Designing a minibinder against a Helicobacter periplasmic protein

The target is a periplasmic protein from Helicobacter, or possibly one domain of it. The binding site is a patch of beta strands and their adjoining loops, and the binder is a helical miniprotein of 81 residues. All structures and binding effects here are computed estimates that experiments would have to confirm.

Target sequence: MKKIVFVFLVLVSGVFGESRFYDGDSTFKSGNMYFHDDGEMNYRNGDTLFLDNGDRIEKRGDSYYNSNGESTTKRGNTYFHDNGGMSWDLGGGNMIHSDEESQRRMEDLRDFEW

Starting binder: SRVEEILDKMIEAVTNPVVKESLENIRDYYMEKLAANSDPRERARIILELVPNVGVLIIASGEASPEVMQLIGELYAQAFN

Here is the predicted structure of the unmutated complex.
Amino acid sequence: MKKIVFVFLVLVSGVFGESRFYDGDSTFKSGNMYFHDDGEMNYRNGDTLFLDNGDRIEKRGDSYYNSNGESTTKRGNTYFHDNGGMSWDLGGGNMIHSDEESQRRMEDLRDFEW
Amino acid sequence: SRVEEILDKMIEAVTNPVVKESLENIRDYYMEKLAANSDPRERARIILELVPNVGVLIIASGEASPEVMQLIGELYAQAFN
């Protein structure tokens, strides 16, 4: 790639991508790809999210079904995880999680909430 | 029910509208679960699941007042009724 073309692509990349800082995570979204500051890279096709670890999550209405057997139901600002834990979005850019497992489960779902 | 009454009092006692919304979501979810179960042991298990979730929300949101903490204790006691 010639330097002039590369510089031009860098300068216009902000038009073709978005970034977000949320719940301690910096994410860059370009098209259907999600690049996280922890190195995770996920692909979303509509209601299906393909995780970097090989799992997939199906969004069906207000519920999310992971291929690893986990599920979560969202009601308003509250997420009910099938392990009995919860997560809440109280605003201000951070979530509250009832335990570490609830936090991990929300990290899997985060690219649906863009 | 007594669980619903306690949760309603808690919703009234917290100050942050977003925390009120979270408690309303919790109330509605658990009242559905309790309505679907008549077995006293299962109802106790459901209440004992509810209590830690409410506790974390209240403490982490900064809503832990003496009134709210007493309501959490009353909620815990419902698992033994």

The target's strands present R75, T78, F80, G84, M86 and W88, and its loops add N77, L90, I96, H97 and S98. The binder meets them with its second and third helices. Each round is compared with the parent sequence, the best design so far. Substituted residues always belong to the binder, and the partners they touch belong to the target.

The first round tries E21D/N53S. E21 hydrogen-bonds to the backbone of target N77, while N53 bonds to S98 and the G84 backbone and lies against M86 and W88. The score is about level, so the parent stays. D21 only grazes N77, and S53 keeps the packing without the bonds. Binder Y30 now reaches target F80, which may compensate.

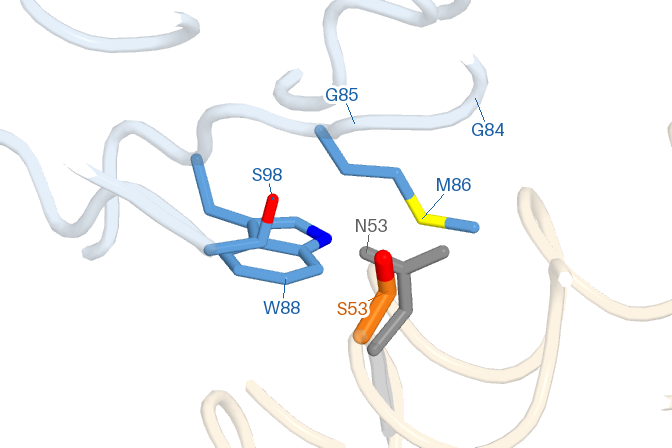
N53S near target G84, M86, W88 and S98, with the old side chain gray, the new one orange and the target's residues blue. In every panel, a dashed line is a polar contact in that particular model; the description keeps to bonds found in a majority of the models.

Round two pairs E21D/Y29E, changing the N77 contact and the tyrosine that rests on target F80. The variant is far inferior by the score and cannot be placed reliably. Since D21 was tolerated in round one, suspicion falls on replacing an aromatic partner for F80 with a charge.

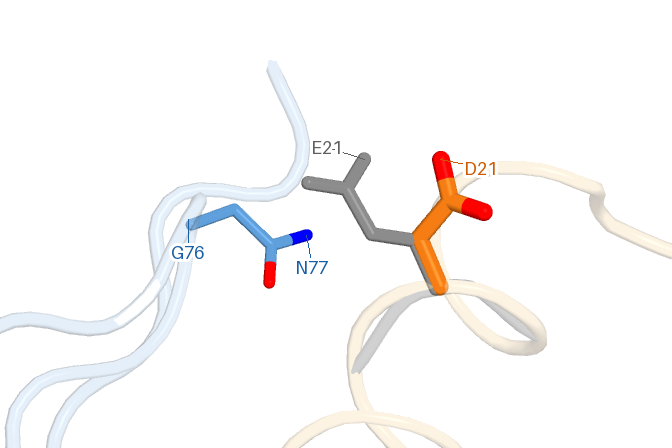
E21D overlaid on the parent's pose, beside target G76 and N77.

Next comes V18N/I26M. V18 touches target L90 and bonds to N77 through its backbone, and I26 sits on M86 and W88. This design is predicted to bind more tightly and becomes the parent sequence. N18 keeps the old contacts and adds a hydrogen bond to the L90 backbone, and M26 covers the same partners as before. Binder V19 also reaches L90, though N53 loses its bond to S98. The new bond or the flexible methionine could explain the gain.

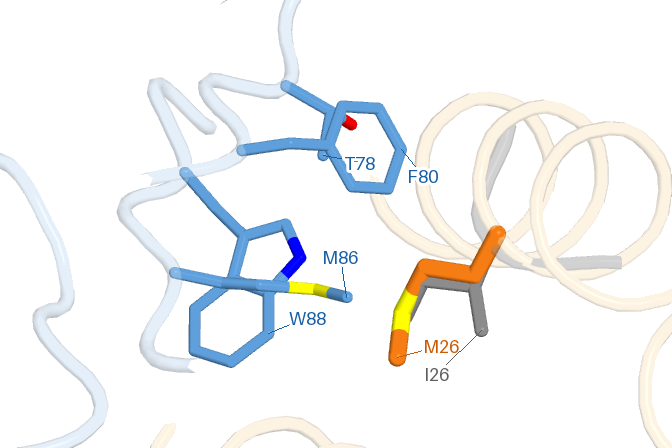
I26M among target T78, F80, M86 and W88.

E21V/M26K then replaces the glutamate at target N77 and the methionine over M86 and W88. It is computed to be strongly unfavorable, and no dependable pose emerges. Burying lysine on that nonpolar surface is probably costly, and valine has no side-chain bond to offer N77.

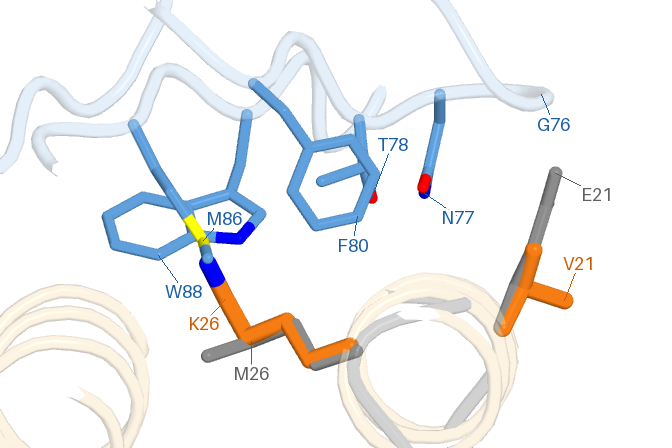
M26K and E21V overlaid on the parent's pose, near target N77, F80, M86 and W88.

Round five removes ring hydroxyls with Y29F/Y30F. In the parent, Y29 lies against target R75 and F80, and Y30 against M86. The result is superior by the score and is carried forward. Both phenylalanines touch F80, F30 keeps M86, and binder N53 bonds to S98 again and to the M86 backbone. Plain rings may suit this hydrophobic patch because they have no hydroxyl to strip of water.

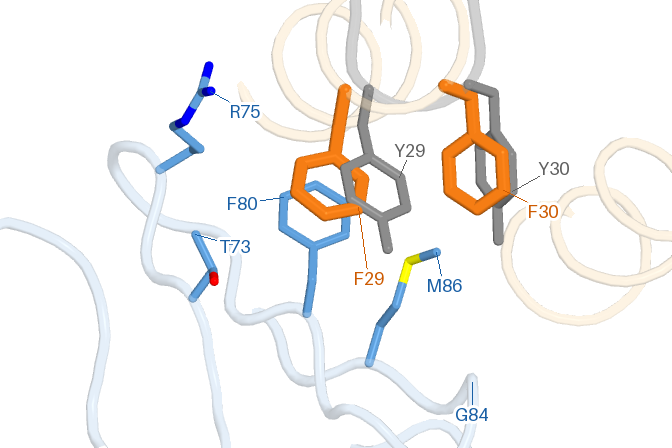
Y29F and Y30F near target T73, R75, F80 and M86.

In S22R/F29Y, the serine being replaced bonds to target N77 and tucks against W88, and F29 rests on F80. The prediction is for much weaker binding, with no reliable placement. Earlier parents accommodated tyrosine at 29, so the likelier cause is arginine crowding a space that fits serine.

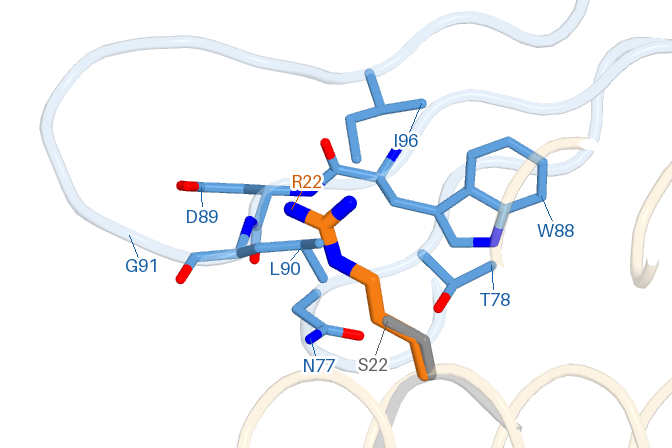
S22R overlaid on the parent's pose, near target N77, W88 and L90.

Round seven tests E21K/L57F, at the N77 contact and the leucine spanning target W88 and L90. This proves far inferior by the score. F57 extends to I96, but K21 hardly meets N77, binder S22 leaves W88, and N25 loses T78. The larger ring may lever the second helix away, or the charge reversal may unsettle it.

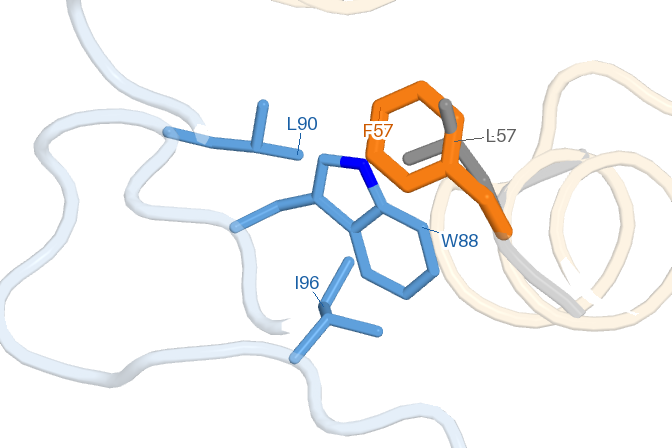
L57F beside target W88, L90 and I96.

E21Q/N25K follows. Alongside E21's bond to target N77, N25 hydrogen-bonds to N77, T78 and the R75 backbone. The pair is computed to be very unfavorable and yields no trustworthy pose. Lysine probably cannot reproduce the compact amide's network, and it brings positive charge near R75.

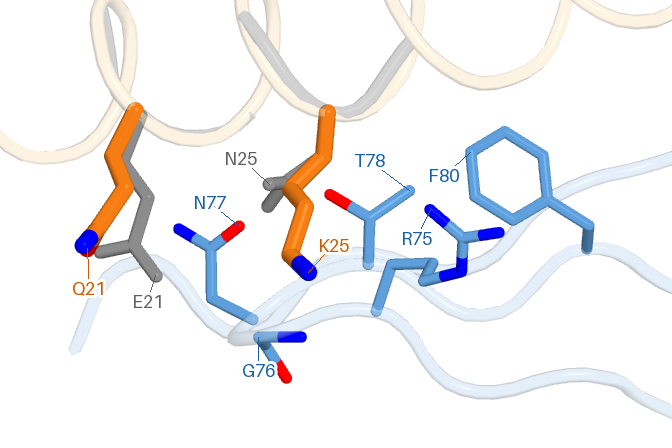
N25K and E21Q overlaid on the parent's pose, near target R75, N77 and T78.

Round nine, E21I/L57A, again changes the partners of target N77 and of W88 and L90. Predicted binding is much weaker, and the binder's position is uncertain. Alanine would leave a gap where leucine sat and isoleucine would give up the side-chain bond, so either may contribute.

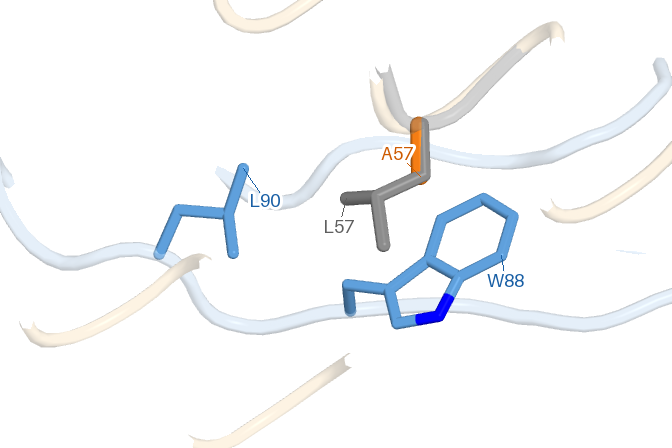
L57A next to target W88 and L90.

N18L/N25E replaces the asparagine bonded to the target L90 backbone and the one linking R75, N77 and T78. The design is inferior by the score. L18 still touches L90 and keeps its backbone bond to N77, but the bond to L90 is gone. E25 merely lies against R75, forming no salt bridge, and binder L57 slips off L90. The lost hydrogen bonds are a plausible cause.

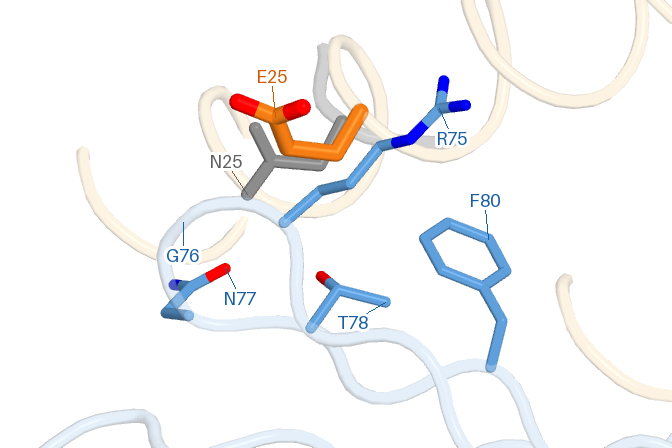
N25E near target R75, N77, T78 and F80.

Round eleven tries V19I/F30M, where V19 touches target L90 and F30 touches F80 and M86. The change is computed to be highly unfavorable. I19 retains L90, but M30 finds no lasting partner. Binder M26 also loses F80, N25 its packing on R75, and N53 its bond to M86. This suggests that the ring at 30 supports the contacts around it.

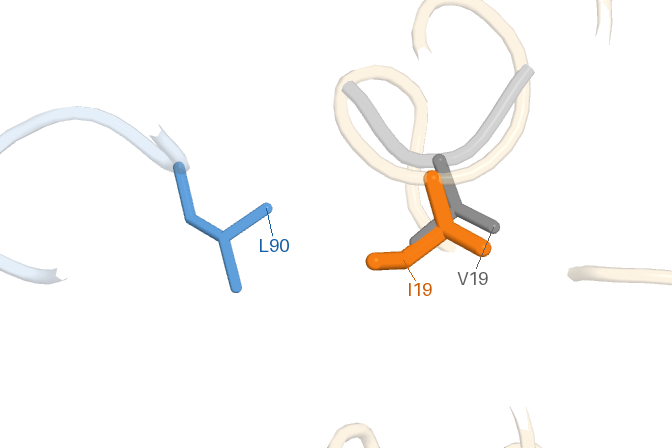
V19I beside target L90.

E32H/L57E alters the salt bridge to target R75 and the leucine on W88 and L90. By the score it is far inferior. The binder adopts a different pose, in which neither new residue holds on to the target. Losing an ion pair while charging a hydrophobic contact probably makes the original arrangement too costly.

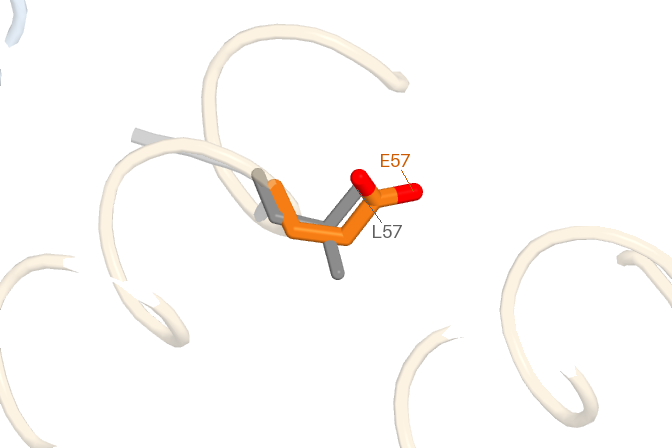
L57E, with the parent binder overlaid on the variant's pose and no target residue near enough to draw.

Next is N53L/V56I. N53 bonds to target S98 and the G84 and M86 backbones, and V56 rests on S98. The variant is predicted to bind more weakly. L53 packs against M86 and W88 without the bonds, and I56 stays on S98. Binder F29 gains M86, but M26 and F30 lose F80 and E49 leaves G84. Since serine at 53 was tolerated without those bonds in an earlier parent, altered packing may matter as much as polarity.

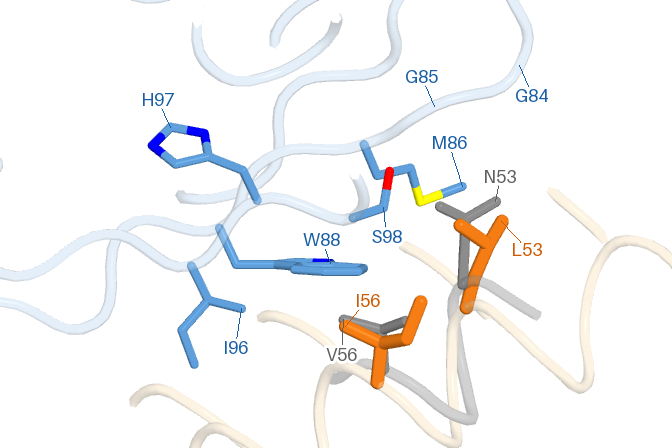
N53L and V56I near target G84, M86, W88 and S98.

Round fourteen puts N25D/V56E at the polar network around target T78 and the contact with S98. It is computed to be unfavorable. D25 bonds to T78 and the N77 backbone but not to the R75 backbone, and E56 still only rests on S98. Aspartate lacks asparagine's side-chain donor, which may be the difference, although the added charge at 56 could also count.

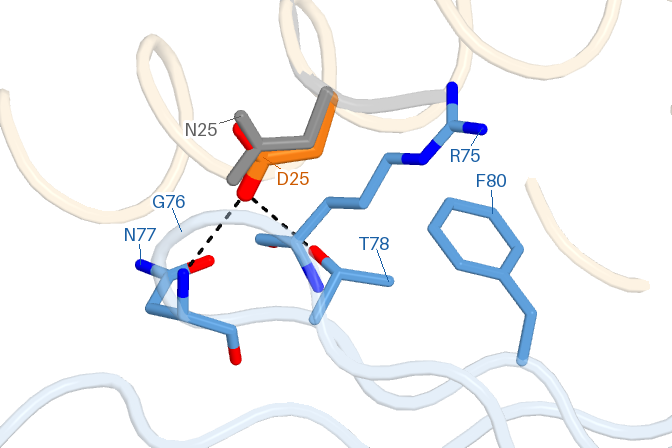
N25D among target R75, N77, T78 and F80.

With N25Y/N53E, the asparagines bonded to target R75, N77 and T78 and to G84, M86 and S98 change together. Modelled binding is far weaker. Y25 lies on R75 and G76 without hydrogen bonds, and E53 keeps only M86 packing and the S98 bond. The E32 salt bridge, F30's contact with F80 and E49's with G84 also disappear, suggesting that the larger side chains disturb the whole face.

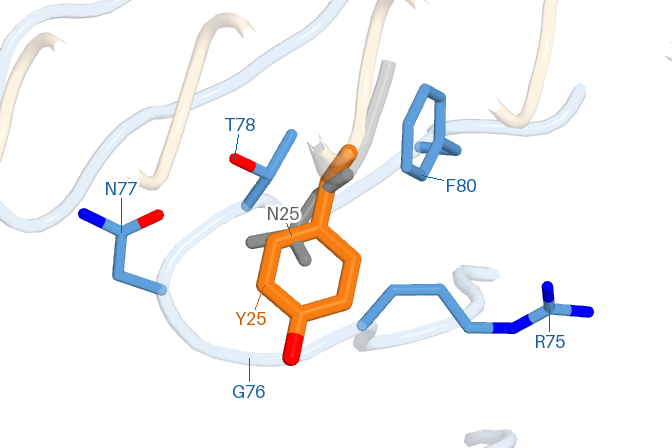
N25Y beside target R75, G76, N77 and T78.

Round sixteen tries A60K/Y76L. A60 touches target I96, while binder Y76, in the fourth helix, has no persistent contact. The design is superior by the score and becomes the parent sequence. K60 stays against I96 and bonds to the H97 backbone, a natural use of lysine's long nonpolar stem and charged tip. L76 remains off the interface, but an indirect contribution cannot be excluded.

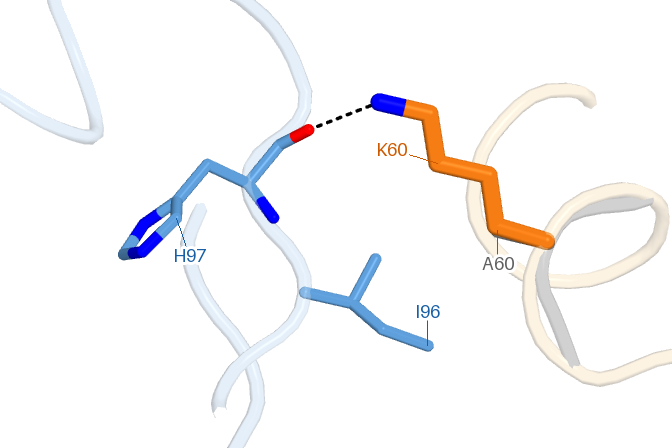
A60K beside target I96 and H97.

E21Q/V56L modifies the contacts with target N77 and S98. Weaker binding is predicted. Q21 touches N77 without the backbone bond, L56 stays on S98, and binder N53 loses its bond to M86. The missing charge at 21 or extra bulk at 56 could be responsible.

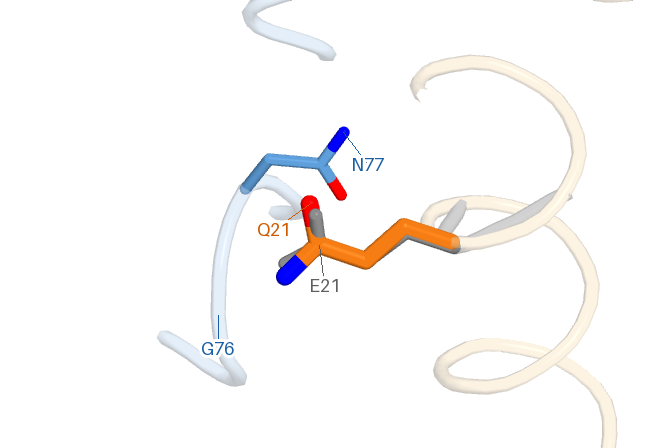
E21Q next to target G76 and N77.

Round eighteen combines N25D/M26I, at the asparagine bonded to target R75, N77 and T78 and the methionine spanning F80, M86 and W88. It is inferior by the score. D25 bonds to N77 and T78 and touches F80, but again misses the R75 backbone. I26 falls short of F80, while binder F30 loses F80 and L57 loses L90. Both polar fit and hydrophobic coverage appear to suffer.

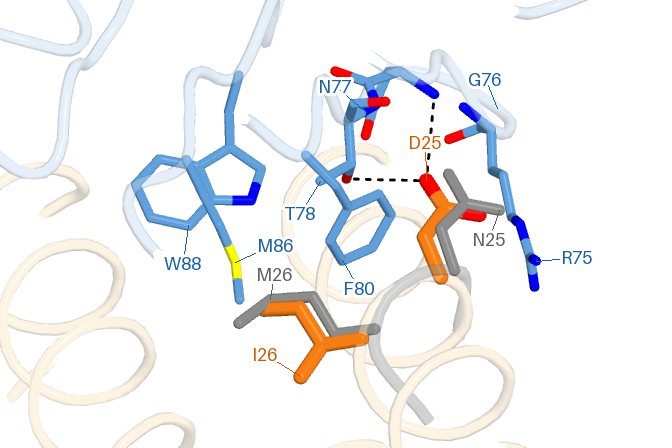
N25D and M26I near target R75, T78, F80, M86 and W88.

The best design is therefore that of round sixteen, carrying V18N/I26M/Y29F/Y30F/A60K/Y76L. It is far superior to the start by the score, and its interface is predicted with confidence.

Final binder: SRVEEILDKMIEAVTNPNVKESLENMRDFFMEKLAANSDPRERARIILELVPNVGVLIIKSGEASPEVMQLIGELLAQAFN

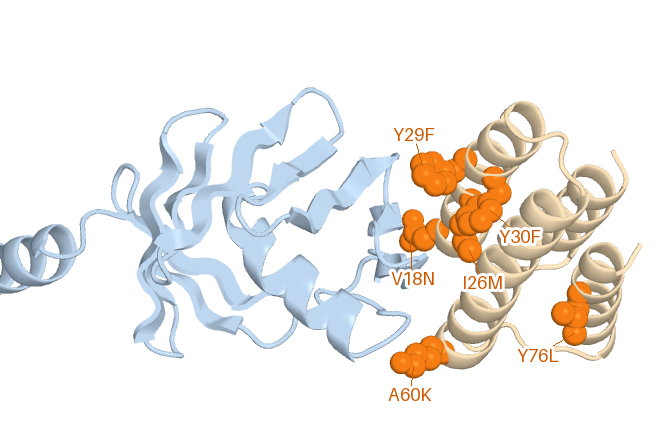
The final complex, with the target pale blue, the binder pale orange and the side chains that differ from the start as orange spheres.

Because substitutions came in pairs, the preferences at single positions are inferences. The predictions favor a hydrophobic center over target F80, M86, W88 and L90, with methionine at binder position 26, phenylalanines at 29 and 30, and leucine at 57. Around it they favor compact polar residues: N18 for the target L90 backbone, S22 for N77, N25 for R75, N77 and T78, and N53 for G84, M86 and S98. At the edges they favor an acid at 21, E32 opposite target R75, valines at 19 and 56, and K60 reaching the H97 backbone. They argue against charges in the hydrophobic center, losing the ring at 30, resizing L57, enlarging S22 or replacing N25, even with aspartate.